The binder covers a mixed surface of strands and loops on its target, a bacterial Fe2OG dioxygenase domain-containing protein. This surface includes a strand whose backbone is open to hydrogen bonding, a cluster of aromatic side chains and scattered arginines. All structures and binding outcomes described here are computed predictions, not measurements.

Target sequence: MRKEFLTERDDLFVIHDFFSPDECDYYITMTESAGYGDAPITTTGGPVMRKDIRNNDRVMIDDAGIARSVWERLRPFVPDRVQFWQPVGLNERWRFYRYDPGQQFDWHFDGAYERSPAERSAFTLMIYLNGGVSGGATEFNLRSHGGTRGDDPIVRVQPEAGKVLVFPHRLYHRGAPVADGRKYVMRSDIMCRWLGGDE

Starting minibinder, 87 residues long: GVDPEDVDFILMVDRDTGEVVDEAAPNAGEELYREVRKAIYSADSNREKVRAAFDVLFSRGYRLIEAVEGTESQDEPRLFVNYLFKR

Here is the predicted structure of the unmutated complex.
Amino acid sequence: MRKEFLTERDDLFVIHDFFSPDECDYYITMTESAGYGDAPITTTGGPVMRKDIRNNDRVMIDDAGIARSVWERLRPFVPDRVQFWQPVGLNERWRFYRYDPGQQFDWHFDGAYERSPAERSAFTLMIYLNGGVSGGATEFNLRSHGGTRGDDPIVRVQPEAGKVLVFPHRLYHRGAPVADGRKYVMRSDIMCRWLGGDE
Amino acid sequence: GVDPEDVDFILMVDRDTGEVVDEAAPNAGEELYREVRKAIYSADSNREKVRAAFDVLFSRGYRLIEAVEGTESQDEPRLFVNYLFKR
């Protein structure tokens, strides 16, 4: 396992060879057996499909055992503290995404999961389960706080089997359209404890 | 885009419900962040939380430089506004 920073930021990095090829194949097979499907959005009028934002397919699995096992392997690469927040574990809700040609997850920020005022997620954890696709990079616009200008510099992370990507929820990013092949990725969140005293 | 060095504080608000969904002080220091967070968690409603956060920031000499709409996703995509502040 080898950590690599993508820019001068210390909170945007990858870890190569985090999963073995066998671990990647296991998660692909398991989620294909569970069955990928559309994921609606929630609105004030109820669930609505927003394929203009995300048109990939998803499996959601709540598994605290996987979260604990992955966290114990991941934690040596994660800083002990970021400002007032201490990373302490992973969200047990795993989201597995499958992208066919033409599918994407358009420009967005990731949402935080708040367990309590003293514990919420702050970083996205992604694990690419395969490579060898054309297109399908995870792309970051580090200068955007919403919206994208044509001259903004873009940082690109190509899928690679067993590669971890860690980044703050607040970075504006997308899963770029897949041009050829089928992309598989799994996602959780790094949960953080508040160290700043009473709320 | 706005250069990260030009933004001192960010307040992210759900466009439809008015809920404060995140706050950050990338260039403003720990004490401002703690003060704004305390104001948010001391208020009762979504509207009061946003107003309390704005009141702290304005009283400290920060100005709103931009309001940027976008998409936020945790479980499902939702629309949000990032309010960007600079001193």

At the outset, T71 and S73 in the binder's third strand pair with the target's backbone at F109 and G111. The following loop reaches target R58 and R95, while the first helix lies against target F84, W85 and W194. In the second strand, binder D22 forms salt bridges with target R120 and R170.

The first candidate, S73V, is a better predicted binder than the starting design. Valine keeps serine's backbone hydrogen bonds to target F109 and G111 and its contact with target F105, and also rests against target H108. Branched at the beta carbon, valine favors strand geometry, so it probably supports the pairing while adding nonpolar contact. The swap is carried forward.

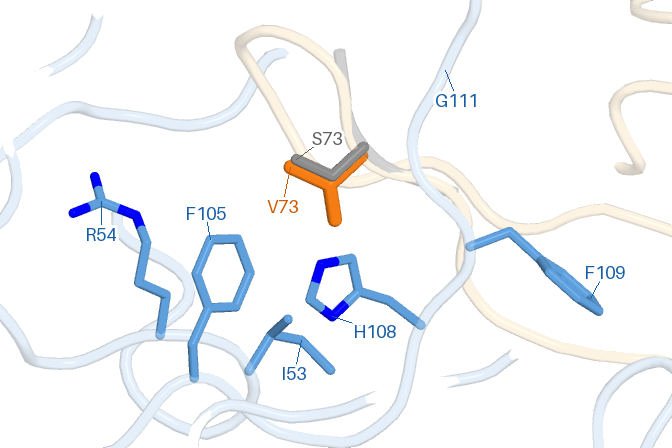
S73V, with the old side chain in gray, the new one in orange and target residues, including F105, H108, F109 and G111, in blue. Here and below, any dashes link polar atoms that lie close in one sampled model; the text counts only contacts that most of the models share.

G1R, at the binder's amino terminus, leaves predicted affinity about level with the best design so far. Glycine only grazes target R149. Arginine lies against it and forms a salt bridge with target D152, but repulsion from the positively charged R149 may cancel that attraction. Glycine stays.

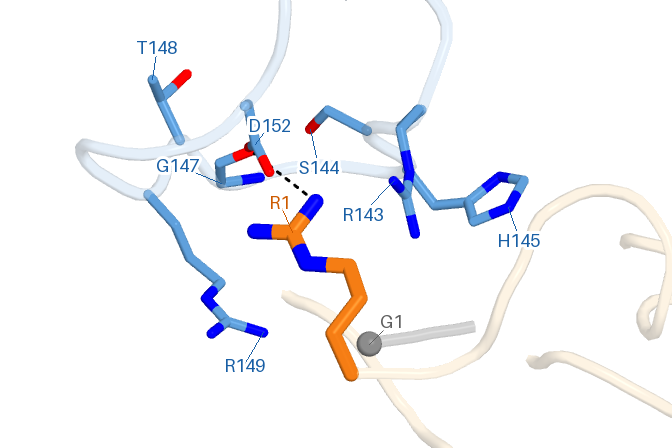
G1R beside target R143, H145, R149 and D152.

The next candidate carries Y41N in the first helix and is an equivalent predicted binder. Tyrosine hydrogen-bonds to target E114 and leans on target P117 and E199, whereas the shorter asparagine scarcely reaches E199. Either the ring contributes little, or changes elsewhere, such as a new salt bridge from binder E72 to target R170, compensate. The swap is not kept.

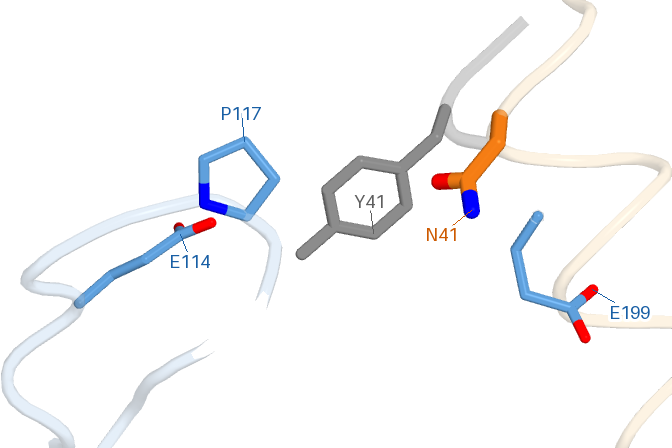
Y41N with target E114, P117 and E199.

With E23P in the second strand, predicted affinity hardly moves. Glutamate makes a salt bridge with target R120 and a backbone hydrogen bond to target R170, while proline has no lasting contact. The backbone of neighboring binder D22 picks up a hydrogen bond to R170, which may soften the loss. The design retains E23.

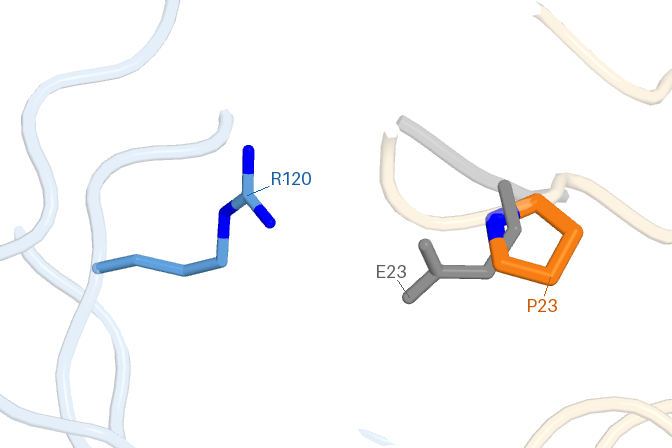
E23P next to target R120.

D75W, in the loop after the third strand, is neither superior nor inferior by the score. Aspartate's salt bridges with target R93 and R95 give way to tryptophan packing against both arginines and target M60 and Y113, and the backbone hydrogen bond to target R58 survives. Arginine can partner either an acid or an aromatic ring, and here the exchange appears roughly even. Aspartate remains.

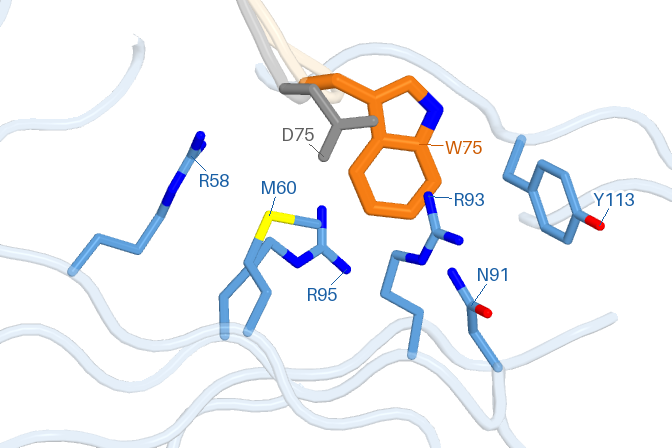
D75W among target R58, M60, R93, R95 and Y113.

The third-strand swap E69L makes no appreciable difference to predicted affinity. Glutamate merely brushes target G146 and G147, and leucine brushes only G146. A hydrophobic side chain generally helps when it can be buried, and this position seems to offer little cover. The candidate is set aside.

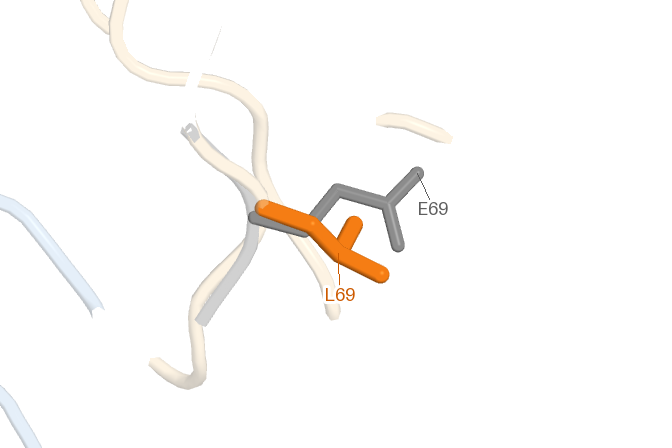
E69L, with no target residue near enough to be drawn.

Y33W, in the first helix, gives a predicted binder on a par with the best design so far. Tyrosine touches target F84 and W194 and hydrogen-bonds to target W85 and R120. Tryptophan gives up those bonds but spreads across target Q83, F84, W85 and W194. Broader packing may stand in for the polar contacts, but the swap is not adopted.

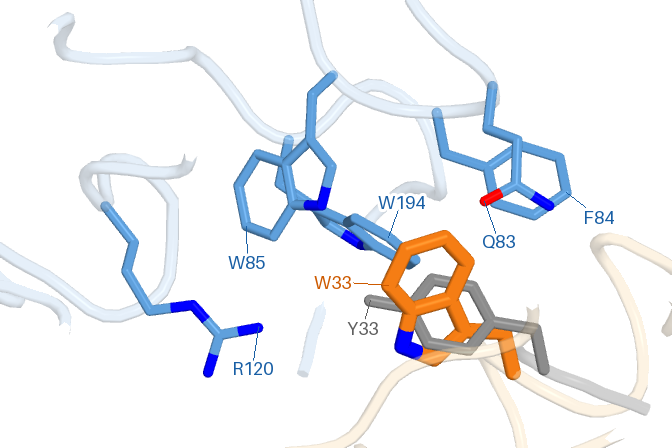
Y33W facing target Q83, F84, W85, R120 and W194.

Shortening a loop side chain with Q74N leaves the candidate about equal by the score. Both residues lie against target G111. The binder's backbone hydrogen bond from this position to target R95 disappears, and asparagine bonds to the backbone of target A112. The loop apparently has alternative arrangements of similar value, and Q74 stays.

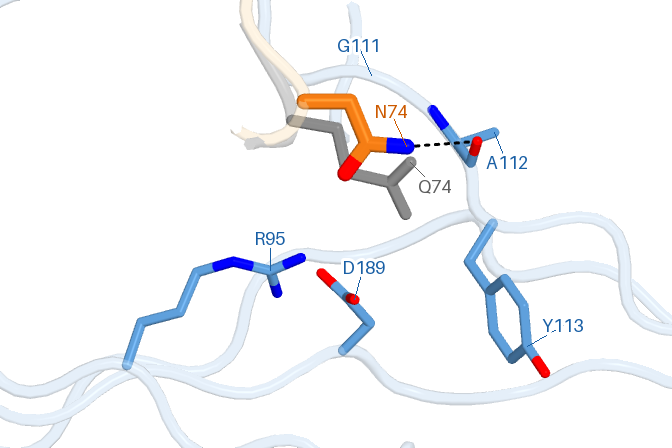
Q74N near target R95, G111, A112, Y113 and D189.

Back in the first helix, Y33I holds predicted affinity roughly steady. Isoleucine keeps only the contact with target W194, losing tyrosine's hydrogen bonds and its contact with target F84. Since tyrosine, tryptophan and isoleucine fare alike, neither the hydrogen bonds nor the broader packing seems essential. What they share is a hydrophobic surface against W194. Tyrosine is retained.

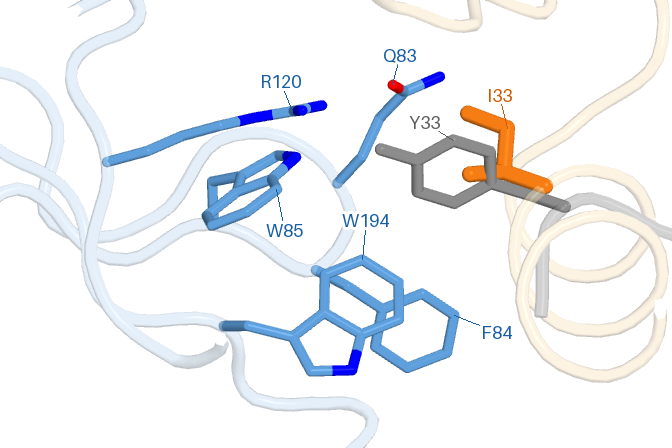
Y33I with target Q83, F84, W85, R120 and W194.

The candidate with N82I, in the fourth strand, is a poorer predicted binder. Asparagine hydrogen-bonds to the backbone of target H145, which an isoleucine side chain cannot do. Isoleucine instead meets target F109, while binder M12 loses its own contact with that ring. The swap thus seems to sacrifice a hydrogen bond for packing that another residue already supplies, and it is discarded.

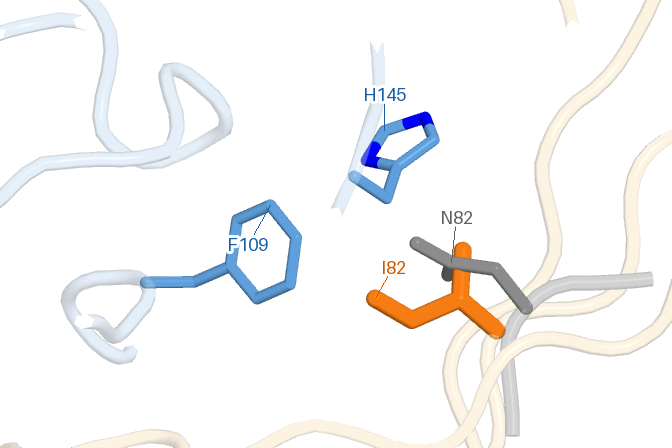
N82I alongside target F109 and H145.

When E30F is made in the first helix, predicted affinity increases. Glutamate rests on target F84 alone, whereas phenylalanine also reaches target W194 and G196. A nonpolar ring plausibly suits this aromatic patch better than a carboxylate, which is costly to remove from water. E30F joins S73V in the best design so far.

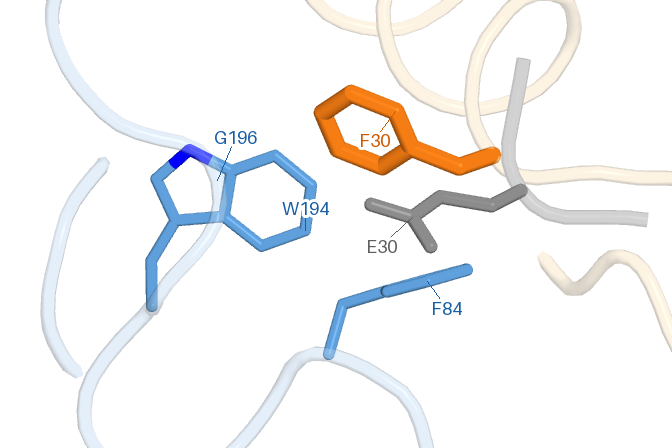
E30F beside target F84, W194 and G196.

Farther along the same helix, R37Y is inferior by the score. Arginine stretches over target W85 and W194 and hydrogen-bonds to the backbone of target P117, although it sits near the like charge of target R120. Tyrosine makes only glancing contact with P117 and W194, and the hydrogen bond from binder Y41 to target E114 also goes. The rigid ring probably cannot follow the flexible arginine's path, and R37 stays.

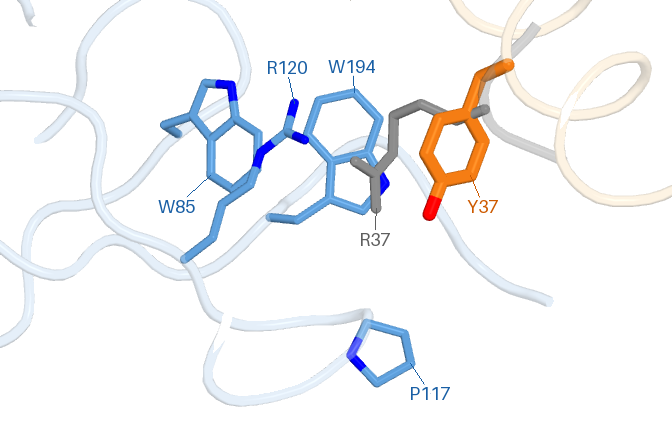
R37Y with target W85, P117, R120 and W194.

E72Y, in the third strand, yields a far better predicted binder. Glutamate contacts target G111, while tyrosine covers both G111 and target F109. Nearby, binder Q74 trades hydrogen bonds to target G111 and R187 for a bond to the backbone of target A112 and contact with target Y113. The new ring may reinforce the strand pairing and shield it from water, though these modest contact changes do not fully explain so large a gain. The swap is carried forward with S73V and E30F.

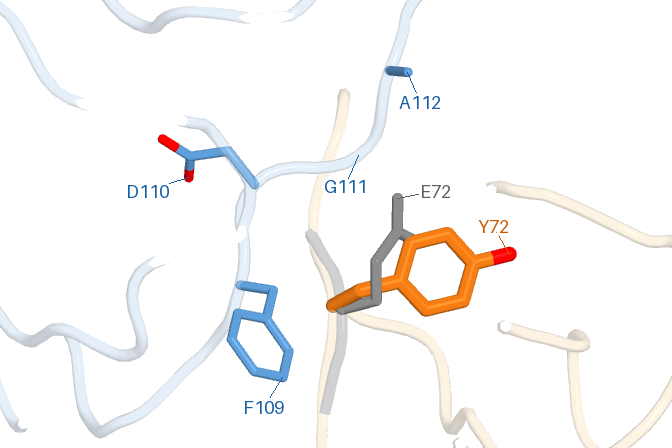
E72Y against target F109, D110, G111 and A112.

With R37V in the first helix, predicted affinity decreases. Valine still touches target W194 but loses arginine's contact with target W85, its hydrogen bond to target P117 and the salt bridge it makes with target E199 in this design. Binder F30 also slips off W194. As both a large ring and a small branched residue fall short, the position likely depends on arginine's combination of reach and a polar tip. The swap is dropped.

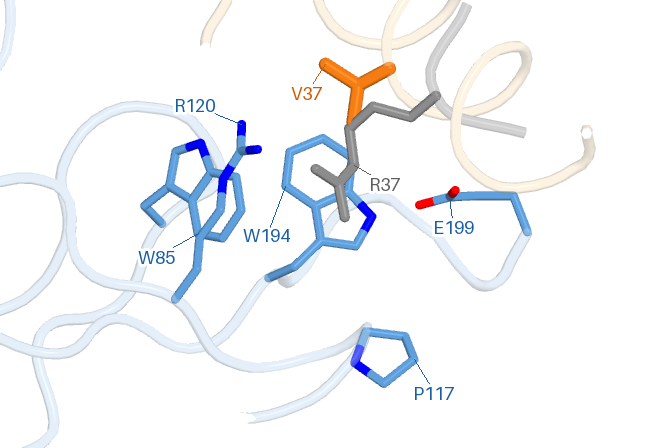
R37V among target W85, P117, R120, W194 and E199.

The candidate carrying E69T in the third strand is comparable by the score to the best design so far. Threonine, like glutamate, only skims target G146, and its preference for strands brings no evident benefit. Together with the leucine result, this suggests a peripheral position. Glutamate remains.

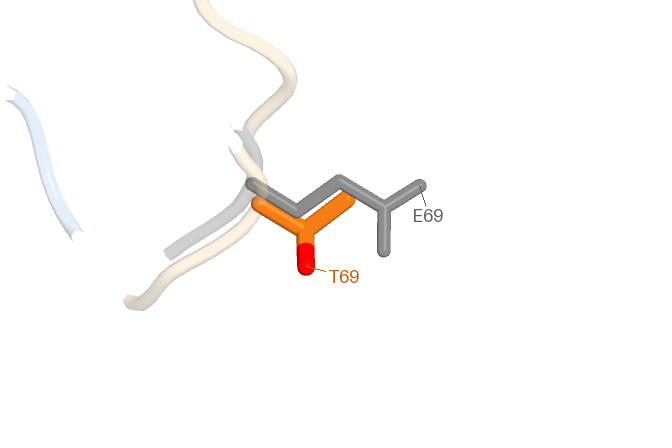
E69T, with no target residue within drawing distance.

The best design overall combines E30F, E72Y and S73V. It is a far better predicted binder than the starting design, and its interface is modelled with confidence.

Final sequence: GVDPEDVDFILMVDRDTGEVVDEAAPNAGFELYREVRKAIYSADSNREKVRAAFDVLFSRGYRLIEAVEGTYVQDEPRLFVNYLFKR

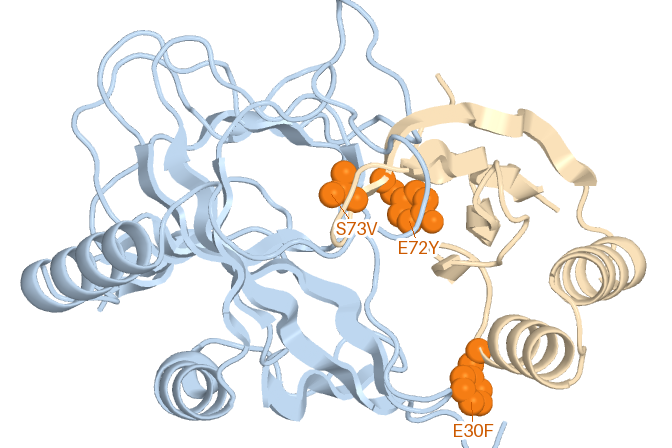
The final complex, with the target in pale blue, the binder in pale orange and the side chains changed by E30F, E72Y and S73V as orange spheres.

Against this target, the predictions favor a binder strand that pairs with the backbone of target F109 and G111 and adds side-chain packing around it. Tyrosine at binder position 72 brings the largest gain, and valine at 73 fits against target F105 and H108. On the binder's helix, they favor phenylalanine at 30 against target F84 and W194, and arginine at 37 to span target W85 and W194 and reach the backbone of target P117. Binder position 82 is best served, of the residues tried, by asparagine bonding to the backbone of target H145.

The swaps to avoid are those that cost binder R37 or N82 its hydrogen bond to the target's backbone, as tyrosine or valine at 37 and isoleucine at 82 do. Binder positions 1, 23, 33, 41, 69, 74 and 75 accept the alternatives tried without clear gain or loss, so additional contacts alone do not ensure higher predicted affinity. The predictions favor new nonpolar contact with the target's aromatic residues where the backbone pairing and the polar anchors at binder positions 37 and 82 stay intact.